Shaping a nanobody against Giardia Sm D3

The starting design was a nanobody modelled against the small nuclear ribonucleoprotein Sm D3 of Giardia intestinalis, with its CDR3 loop lying along one of the target's strands. All structures and outcomes described here were predicted by computer, and none was measured in an experiment.

Target sequence: MTITAPIQLLFEAIDMCVSVETRTGSIYEGKLVSVEPTLSVTISNCTITHPTGQKETAQTVMLRGSEVRFVSVPNALVDSPVLKQGNRKI

Starting nanobody: EVQLLESGGGEVQPGGSLRLSCAASGFTSDNIFSSWYRQAPGKQREWVSEINPEGNIFYAESVKGRFTISRDNAKNTLYLQMSSLRAEDTAVYYCAKVVVEFDGDISFHWGQGTLVTVKP

Modelled complex:
């Protein structure tokens, strides 16, 4: 199974705090637990902020890759060599 | 507003050819990973091909030698030339663009898909 450089960067963000915005405008913040090559992500200890500003929490949330609009990873990862490397099989 | 629109899908006989197009608008960054994915009925979406920001091209092993990805930056259009098509190539094909920003923001954009059917 082949993964692209942007997805490999997400793999490096596992166990770090991330922010994920979905197509509906909701923002999911928490610890990144897993990433699939299809861009589905699982976030733990998640705070959810809806477009209305209303907030809720969840222990675990899985988001389908087709619903993901943005992922913010820690700034230190932007210098990762995975962005300069070719695609990788896993 | 970012928009991706796929076209060029249709029915084709085994061994036939199709060219898919993905017209893009609304992008302001040059750090874009442009890809084709496909999803067969009842299967997970799978990666097919990609052009990275430096212009390097990659293919899934299942399509290597049969599919050619290309782009026309002046028209903001991504192409997938498919040849030697097989029944297992039947799927909805999706254009995807991923923008990686210096601050760690990664944005994902998908088209609505175009259906390719390879009939016996």
């Amino acid at each position: 199974m082949t993964i692209t450089a942007p997805i490999q960067l997400l793999f490096e963000a596992i166990d770090m705090c991330v922010s994920v915005e979905t197509r509906t405008g909701s923002i999911y913040e928490g610890k990144l637990v897993s990433v699939e090559p299809t861009l589905s992500v699982t976030i733990s200890n998640c705070t959810i902020t809806h477009p209305t500003g209303q907030k809720e929490t969840a222990q675990t949330v899985m988001l389908r890759g087709s619903e993901v609009r943005f992922v913010s990873v820690p700034n230190a990862l932007v210098d990762s060599p995975v962005l300069k490397q070719g695609n990788r099989k896993i | 507003e970012v928009q991706l629109l796929e076209s060029g899908g249709g029915e084709v006989q085994p061994g036939g050819s199709l060219r898919l197009s993905c017209a893009a608008s609304g992008f302001t960054s040059d750090n874009i990973f442009s890809s084709w994915y496909r999803q067969a009925p009842g299967k997970q979406r799978e990666w097919v091909s990609e052009i990275n920001p430096e212009g390097n091209i990659f293919y899934a092993e299942s399509v290597k030698g049969r599919f050619t990805i290309s782009r026309d930056n002046a028209k903001n259009t991504l192409y997938l030339q498919m040849s030697s098509l097989r029944a297992e190539d039947t799927a909805v094909y999706y254009c995807a663009k991923v923008v990686v920003e210096f601050d760690g923001d990664i944005s994902f954009h998908w088209g609505q898909g175009t259906l390719v059917t390879v009939k016996p």

Residues are numbered sequentially along each chain, not by an antibody scheme. In CDR3, G104, I106 and F108 made backbone hydrogen bonds with target V73, V71 and R69, respectively. The side chain of I106 rested on target L9 and L10, and that of F108 on target L39, V68 and V71. Nanobody F33, V98 and V100 gathered around P6 in a target helix, while nanobody W47 and E50 met the nearby target residue T4.

The first candidate, E50H in CDR2, came out behind the starting design in the prediction. The glutamate had rested against target T4. With histidine there, the nanobody could not be placed reliably, so no new contacts were available to explain the loss.

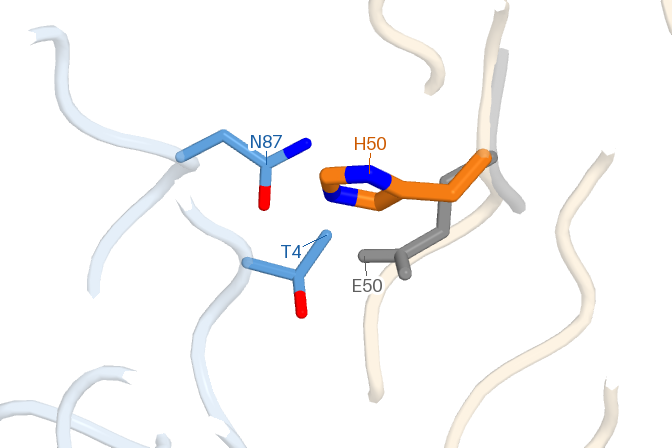
E50H is laid onto the earlier pose near target T4 and N87, with the old side chain gray, the new one orange and target residues blue. Only one of the repeated predictions is pictured each time, with dashes for its possible hydrogen bonds; the text follows the consensus of the predictions, so the two can differ.

F102R+D105R came out ahead and became the best design so far. Position 102 only grazed target N75 and V78 with either side chain. Position 105 traded a hydrogen bond to target S72 for packing on target F70, and nanobody I106 gained contact with target V73. Arginine's long side chain can lie against an aromatic ring, which may have helped, although neither mutation was tested alone.

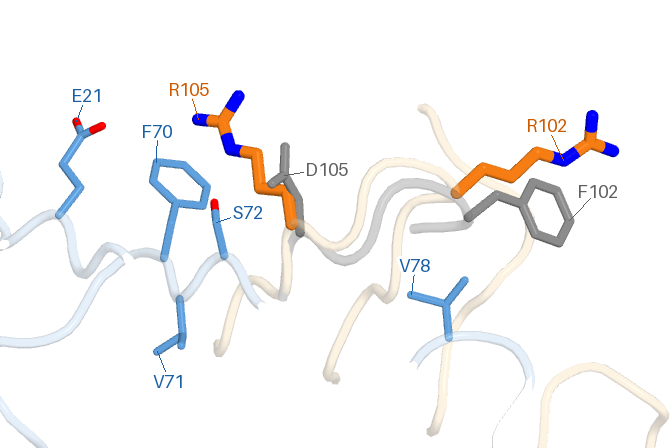
F102R+D105R is shown with target E21, F70, V71, S72 and V78.

Added to that design, D103L+I106T fell far behind, and no dependable pose emerged. D103 had been at the margin of the interface, whereas I106 had bonded to the backbone of target V71 and packed against target V73. A polar threonine may have suited that nonpolar spot poorly, but the leucine could also have contributed.

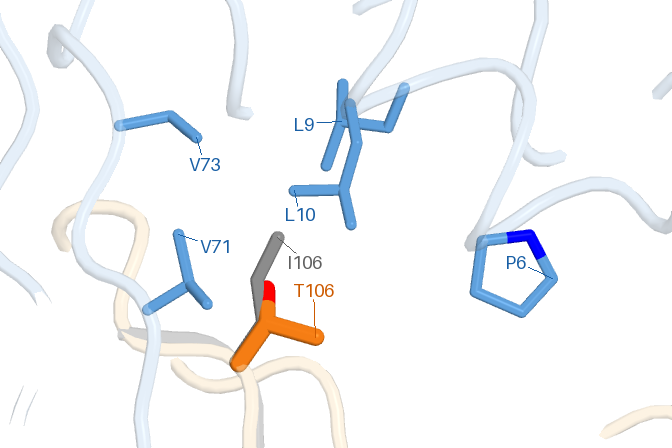
I106T is shown among target P6, L9, L10, V71 and V73.

The prediction put E101T+I106V behind. Position 101 stayed barely in reach of target V78. The shorter valine at 106 only brushed target L9 and V71, without isoleucine's backbone bond or packing, and nanobody V100 lost contact with target P6. These changes suggested that trimming the side chain at 106 had loosened the loop.

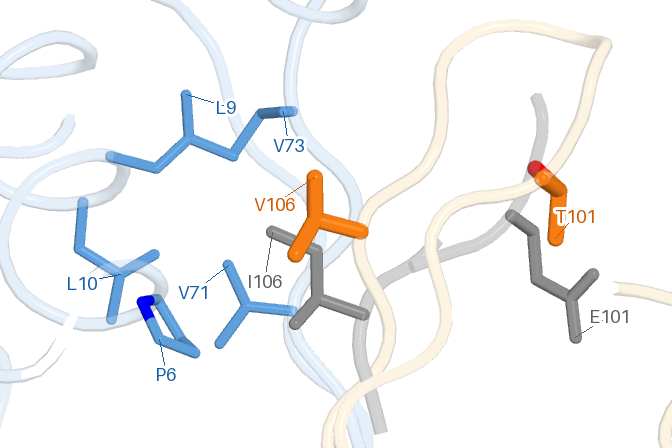
E101T+I106V is shown with target P6, L9, L10, V71 and V73.

D103S, on its own, moved ahead and was carried forward. Serine, like aspartate, made only glancing contact with target V73 and N75, so the contacts did not explain the gain. Removing a charge or altering the loop's preferred shape were both possible causes.

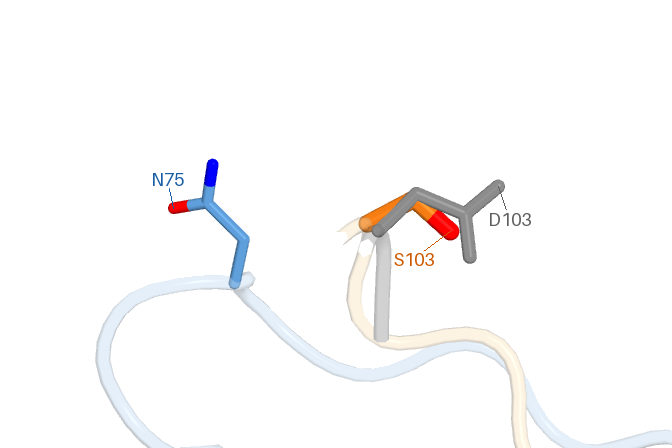
D103S is shown beside target N75.

Next came V98W, which finished behind the best design so far. Valine had touched target P6, and tryptophan extended that reach to target T4, I7 and L39. However, nanobody F108 lost its backbone hydrogen bond with target R69. The large ring may have gained its packing at the expense of the strand pairing.

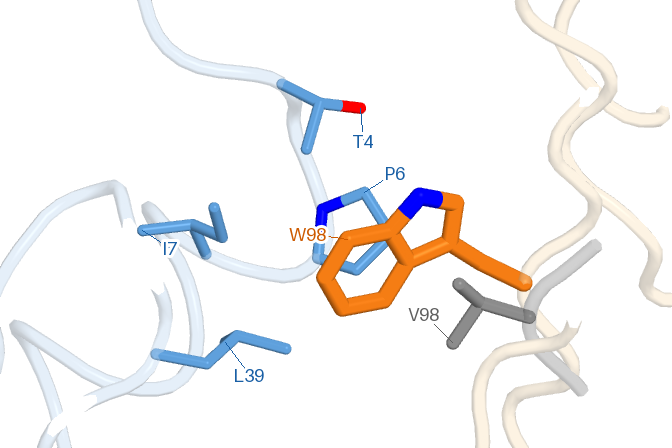
V98W is shown with target T4, P6, I7 and L39.

E54L+V98F came out ahead in the prediction, and both mutations were kept. In CDR2, leucine replaced a salt bridge to target K84 with packing against the same lysine. Phenylalanine at 98 covered target T4 as well as P6, while nanobody E50 stopped packing on that threonine but was hydrogen-bonded to it. Unlike tryptophan, the smaller ring left the strand pairing intact, suggesting a better match to the available space.

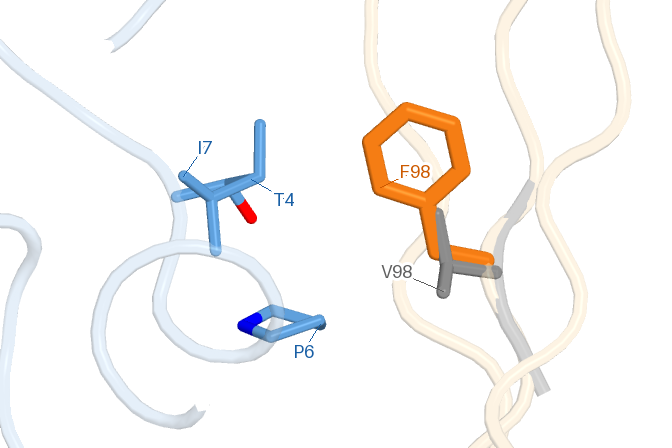
V98F is shown with target T4, P6 and I7.

With F33I+R102H, the candidate dropped far behind. In CDR1, F33 had spanned target A5, P6 and L83, but isoleucine reached only P6. Nanobody H102 and S103 gained hydrogen bonds to target N75, while W47 lost its contact with target N87 and I106 with target V73. Losing the broad aromatic ring was a plausible cause, though the pair could not be separated.

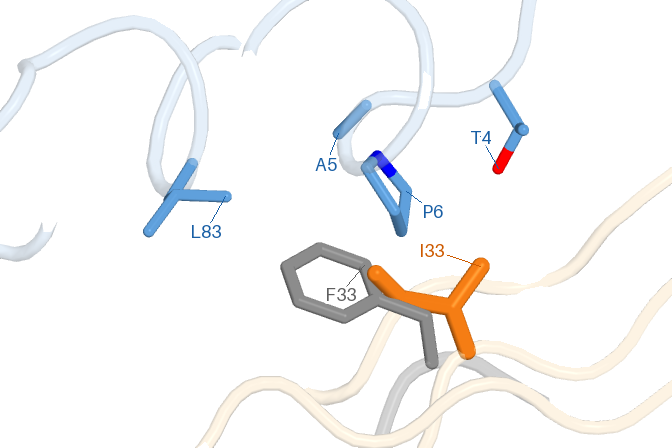
F33I is shown with target T4, A5, P6 and L83.

The single mutation I106Y also landed far behind. Isoleucine had sat against target V73 while its backbone paired with target V71, and the tyrosine version gave no trustworthy pose. Together with the threonine and valine candidates, this suggested a site sensitive to both size and polarity.

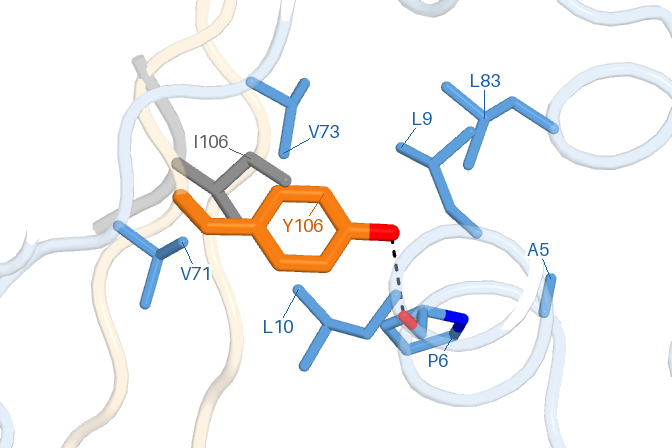
I106Y is shown amid target A5, P6, L9, L10, V71, V73 and L83.

E50D+F108L trailed the best design so far by a wide margin. The shorter acid at 50 hydrogen-bonded to target N87 instead of T4. Leucine at 108 kept the backbone bond to target R69 and the packing on target L39 and V68, but no longer reached V71. Nanobody I106 also shifted from target V73 to L10. Either shortened side chain could have been responsible.

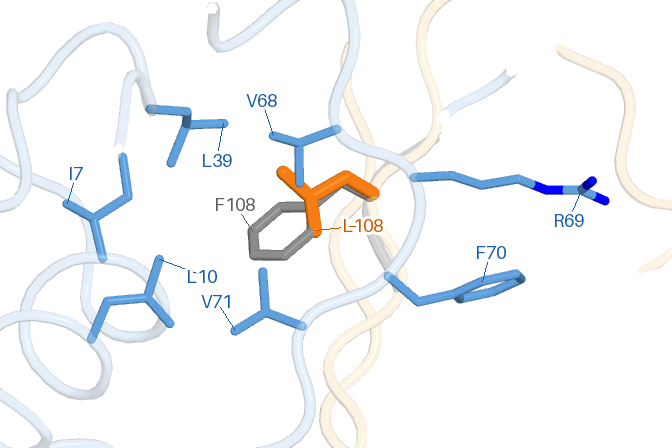
F108L is shown with target I7, L10, L39, V68, R69, F70 and V71.

F33Y+V100I came out about level and was not kept. Tyrosine still covered target A5 and P6, though not L83. Isoleucine at 100 held on to target P6 and L83 and exchanged V78 for L9. Each mutation preserved the general character of its side chain, which probably explained why the rearranged contacts mattered little.

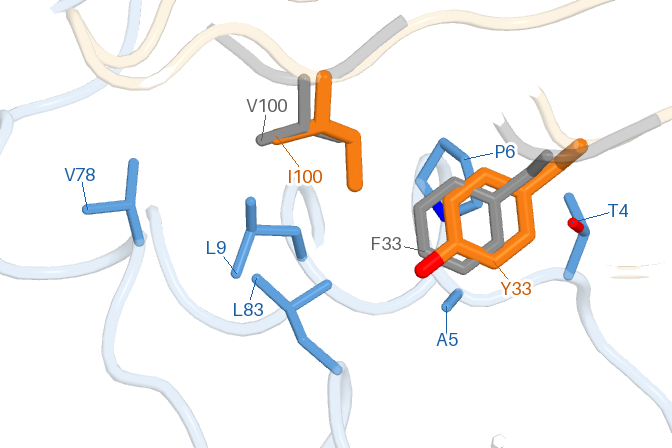
F33Y+V100I is shown with target T4, A5, P6, L9, V78 and L83.

The prediction placed F33V+F98V far behind. Both valines touched only target P6, giving up the contacts that the rings had made with target T4, A5 and L83. The nanobody shifted, and its G104 lost the backbone bond to target V73. The rings together appeared to help set the angle at which CDR3 met the target.

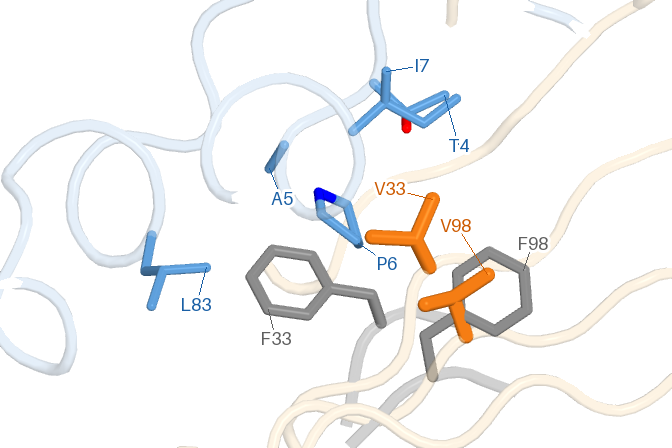
F33V+F98V is shown with target T4, A5, P6, I7 and L83.

N52L+F98W likewise ended far behind. Leucine at 52 pressed on target K84, which asparagine had only skimmed, and tryptophan added contact with target I7. In exchange, nanobody E50 lost its hydrogen bond to target T4, V100 its packing on target P6, and I106 its packing on target V73. Crowding by tryptophan would fit both candidates that carried it, although N52L was never tested alone.

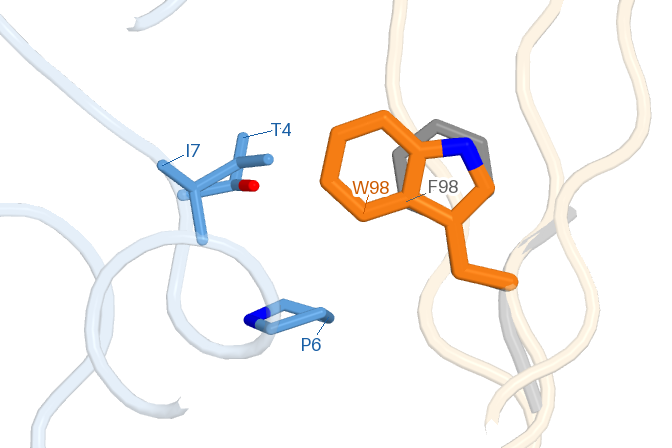
F98W is shown with target T4, P6 and I7.

G104E put the design far behind in the prediction. The backbone bond to target V73 survived, and glutamate added packing on target N75 and V78, but neighbouring I106 moved from target V73 to L9. Glycine can adopt backbone angles that other residues find costly, so the loop may have needed that freedom, or the new charge may have been poorly accommodated.

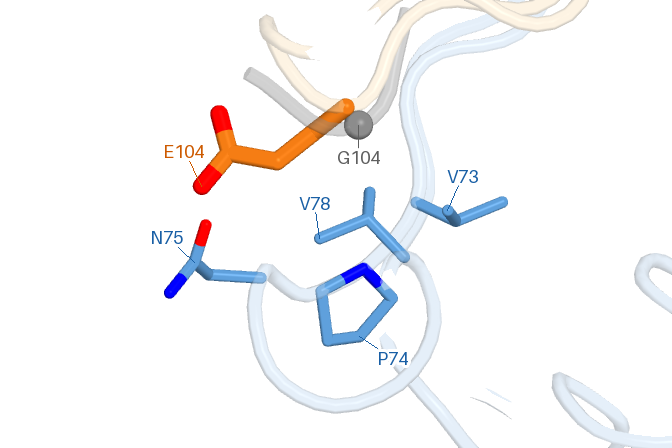
G104E is shown with target V73, P74, N75 and V78.

The reversion L54E finished roughly even with the best design so far, which kept its leucine. The salt bridge to target K84 returned in place of nonpolar packing, and the two interactions appeared interchangeable. This comparison also pointed to V98F as the source of the earlier gain from E54L+V98F.

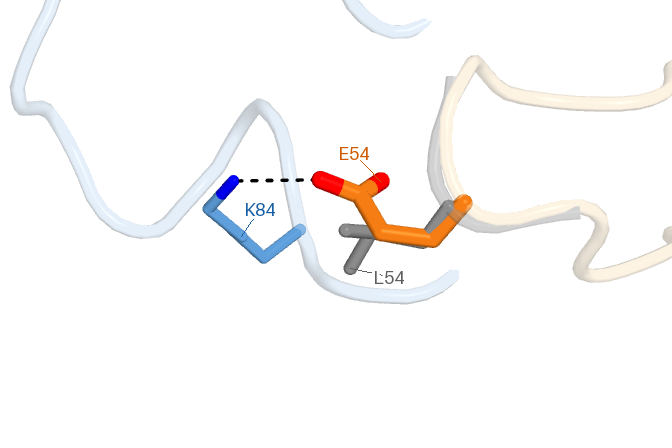
L54E is shown beside target K84.

V100I alone came out neither ahead nor behind, so valine stayed. Isoleucine again packed on target P6, L9 and L83, where valine had met P6, V78 and L83, apparently an even trade. Since F33Y+V100I had also been level, tyrosine at 33 seemed to be tolerated too.

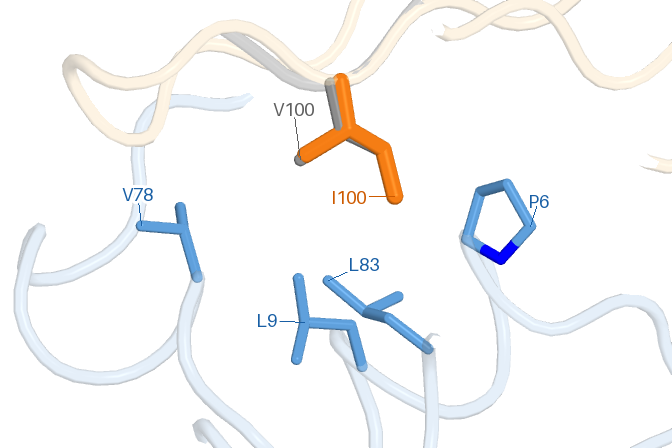
V100I is shown with target P6, L9, V78 and L83.

F33I+R102E fell far behind. Isoleucine reached target A5 and P6 but not L83, and glutamate at 102 hardly met the target, brushing only its V78. Nanobody V100 and I106 lost their packing on target P6 and V73, respectively. The charge reversal may have contributed, but every candidate lacking a ring at 33 had now fared much worse.

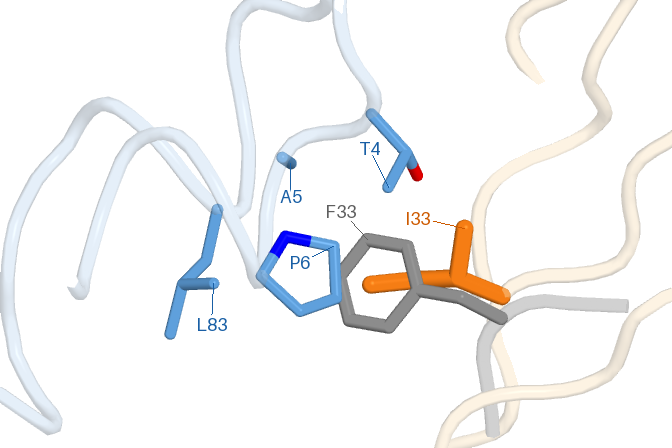
F33I is shown near target T4, A5, P6 and L83.

The best design overall carried E54L+V98F+F102R+D103S+D105R. It came out far ahead of the starting design in the prediction, with a confidently modelled interface.

Final nanobody: EVQLLESGGGEVQPGGSLRLSCAASGFTSDNIFSSWYRQAPGKQREWVSEINPLGNIFYAESVKGRFTISRDNAKNTLYLQMSSLRAEDTAVYYCAKFVVERSGRISFHWGQGTLVTVKP

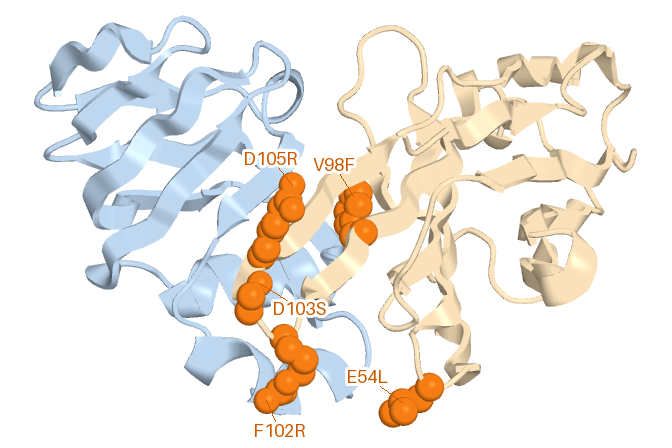
The whole final complex is shown with the target pale blue, the nanobody pale orange and the side chains that differ from the start as orange spheres.

Against this target, the predictions favored a CDR3 that paired its backbone with target R69, V71 and V73. On the nanobody, that arrangement went with glycine at 104, isoleucine at 106 and phenylalanine at 108, although the evidence at 108 came from a double mutation. Serine was preferred to aspartate at 103, and arginines at 102 and 105 helped as a pair, with the latter lying on target F70.

Around target P6, the predictions favored an aromatic ring at nanobody position 33, phenylalanine at 98, and valine or isoleucine at 100. Glutamate at 50 was best retained facing target T4, while position 54 accepted leucine or glutamate against target K84. The changes to avoid were smaller aliphatic residues at 33, tryptophan at 98, glutamate at 104, and smaller, more polar or bulkier residues at 106. Added packing tended to improve predicted binding only when it left the fit of CDR3 along the target strand undisturbed.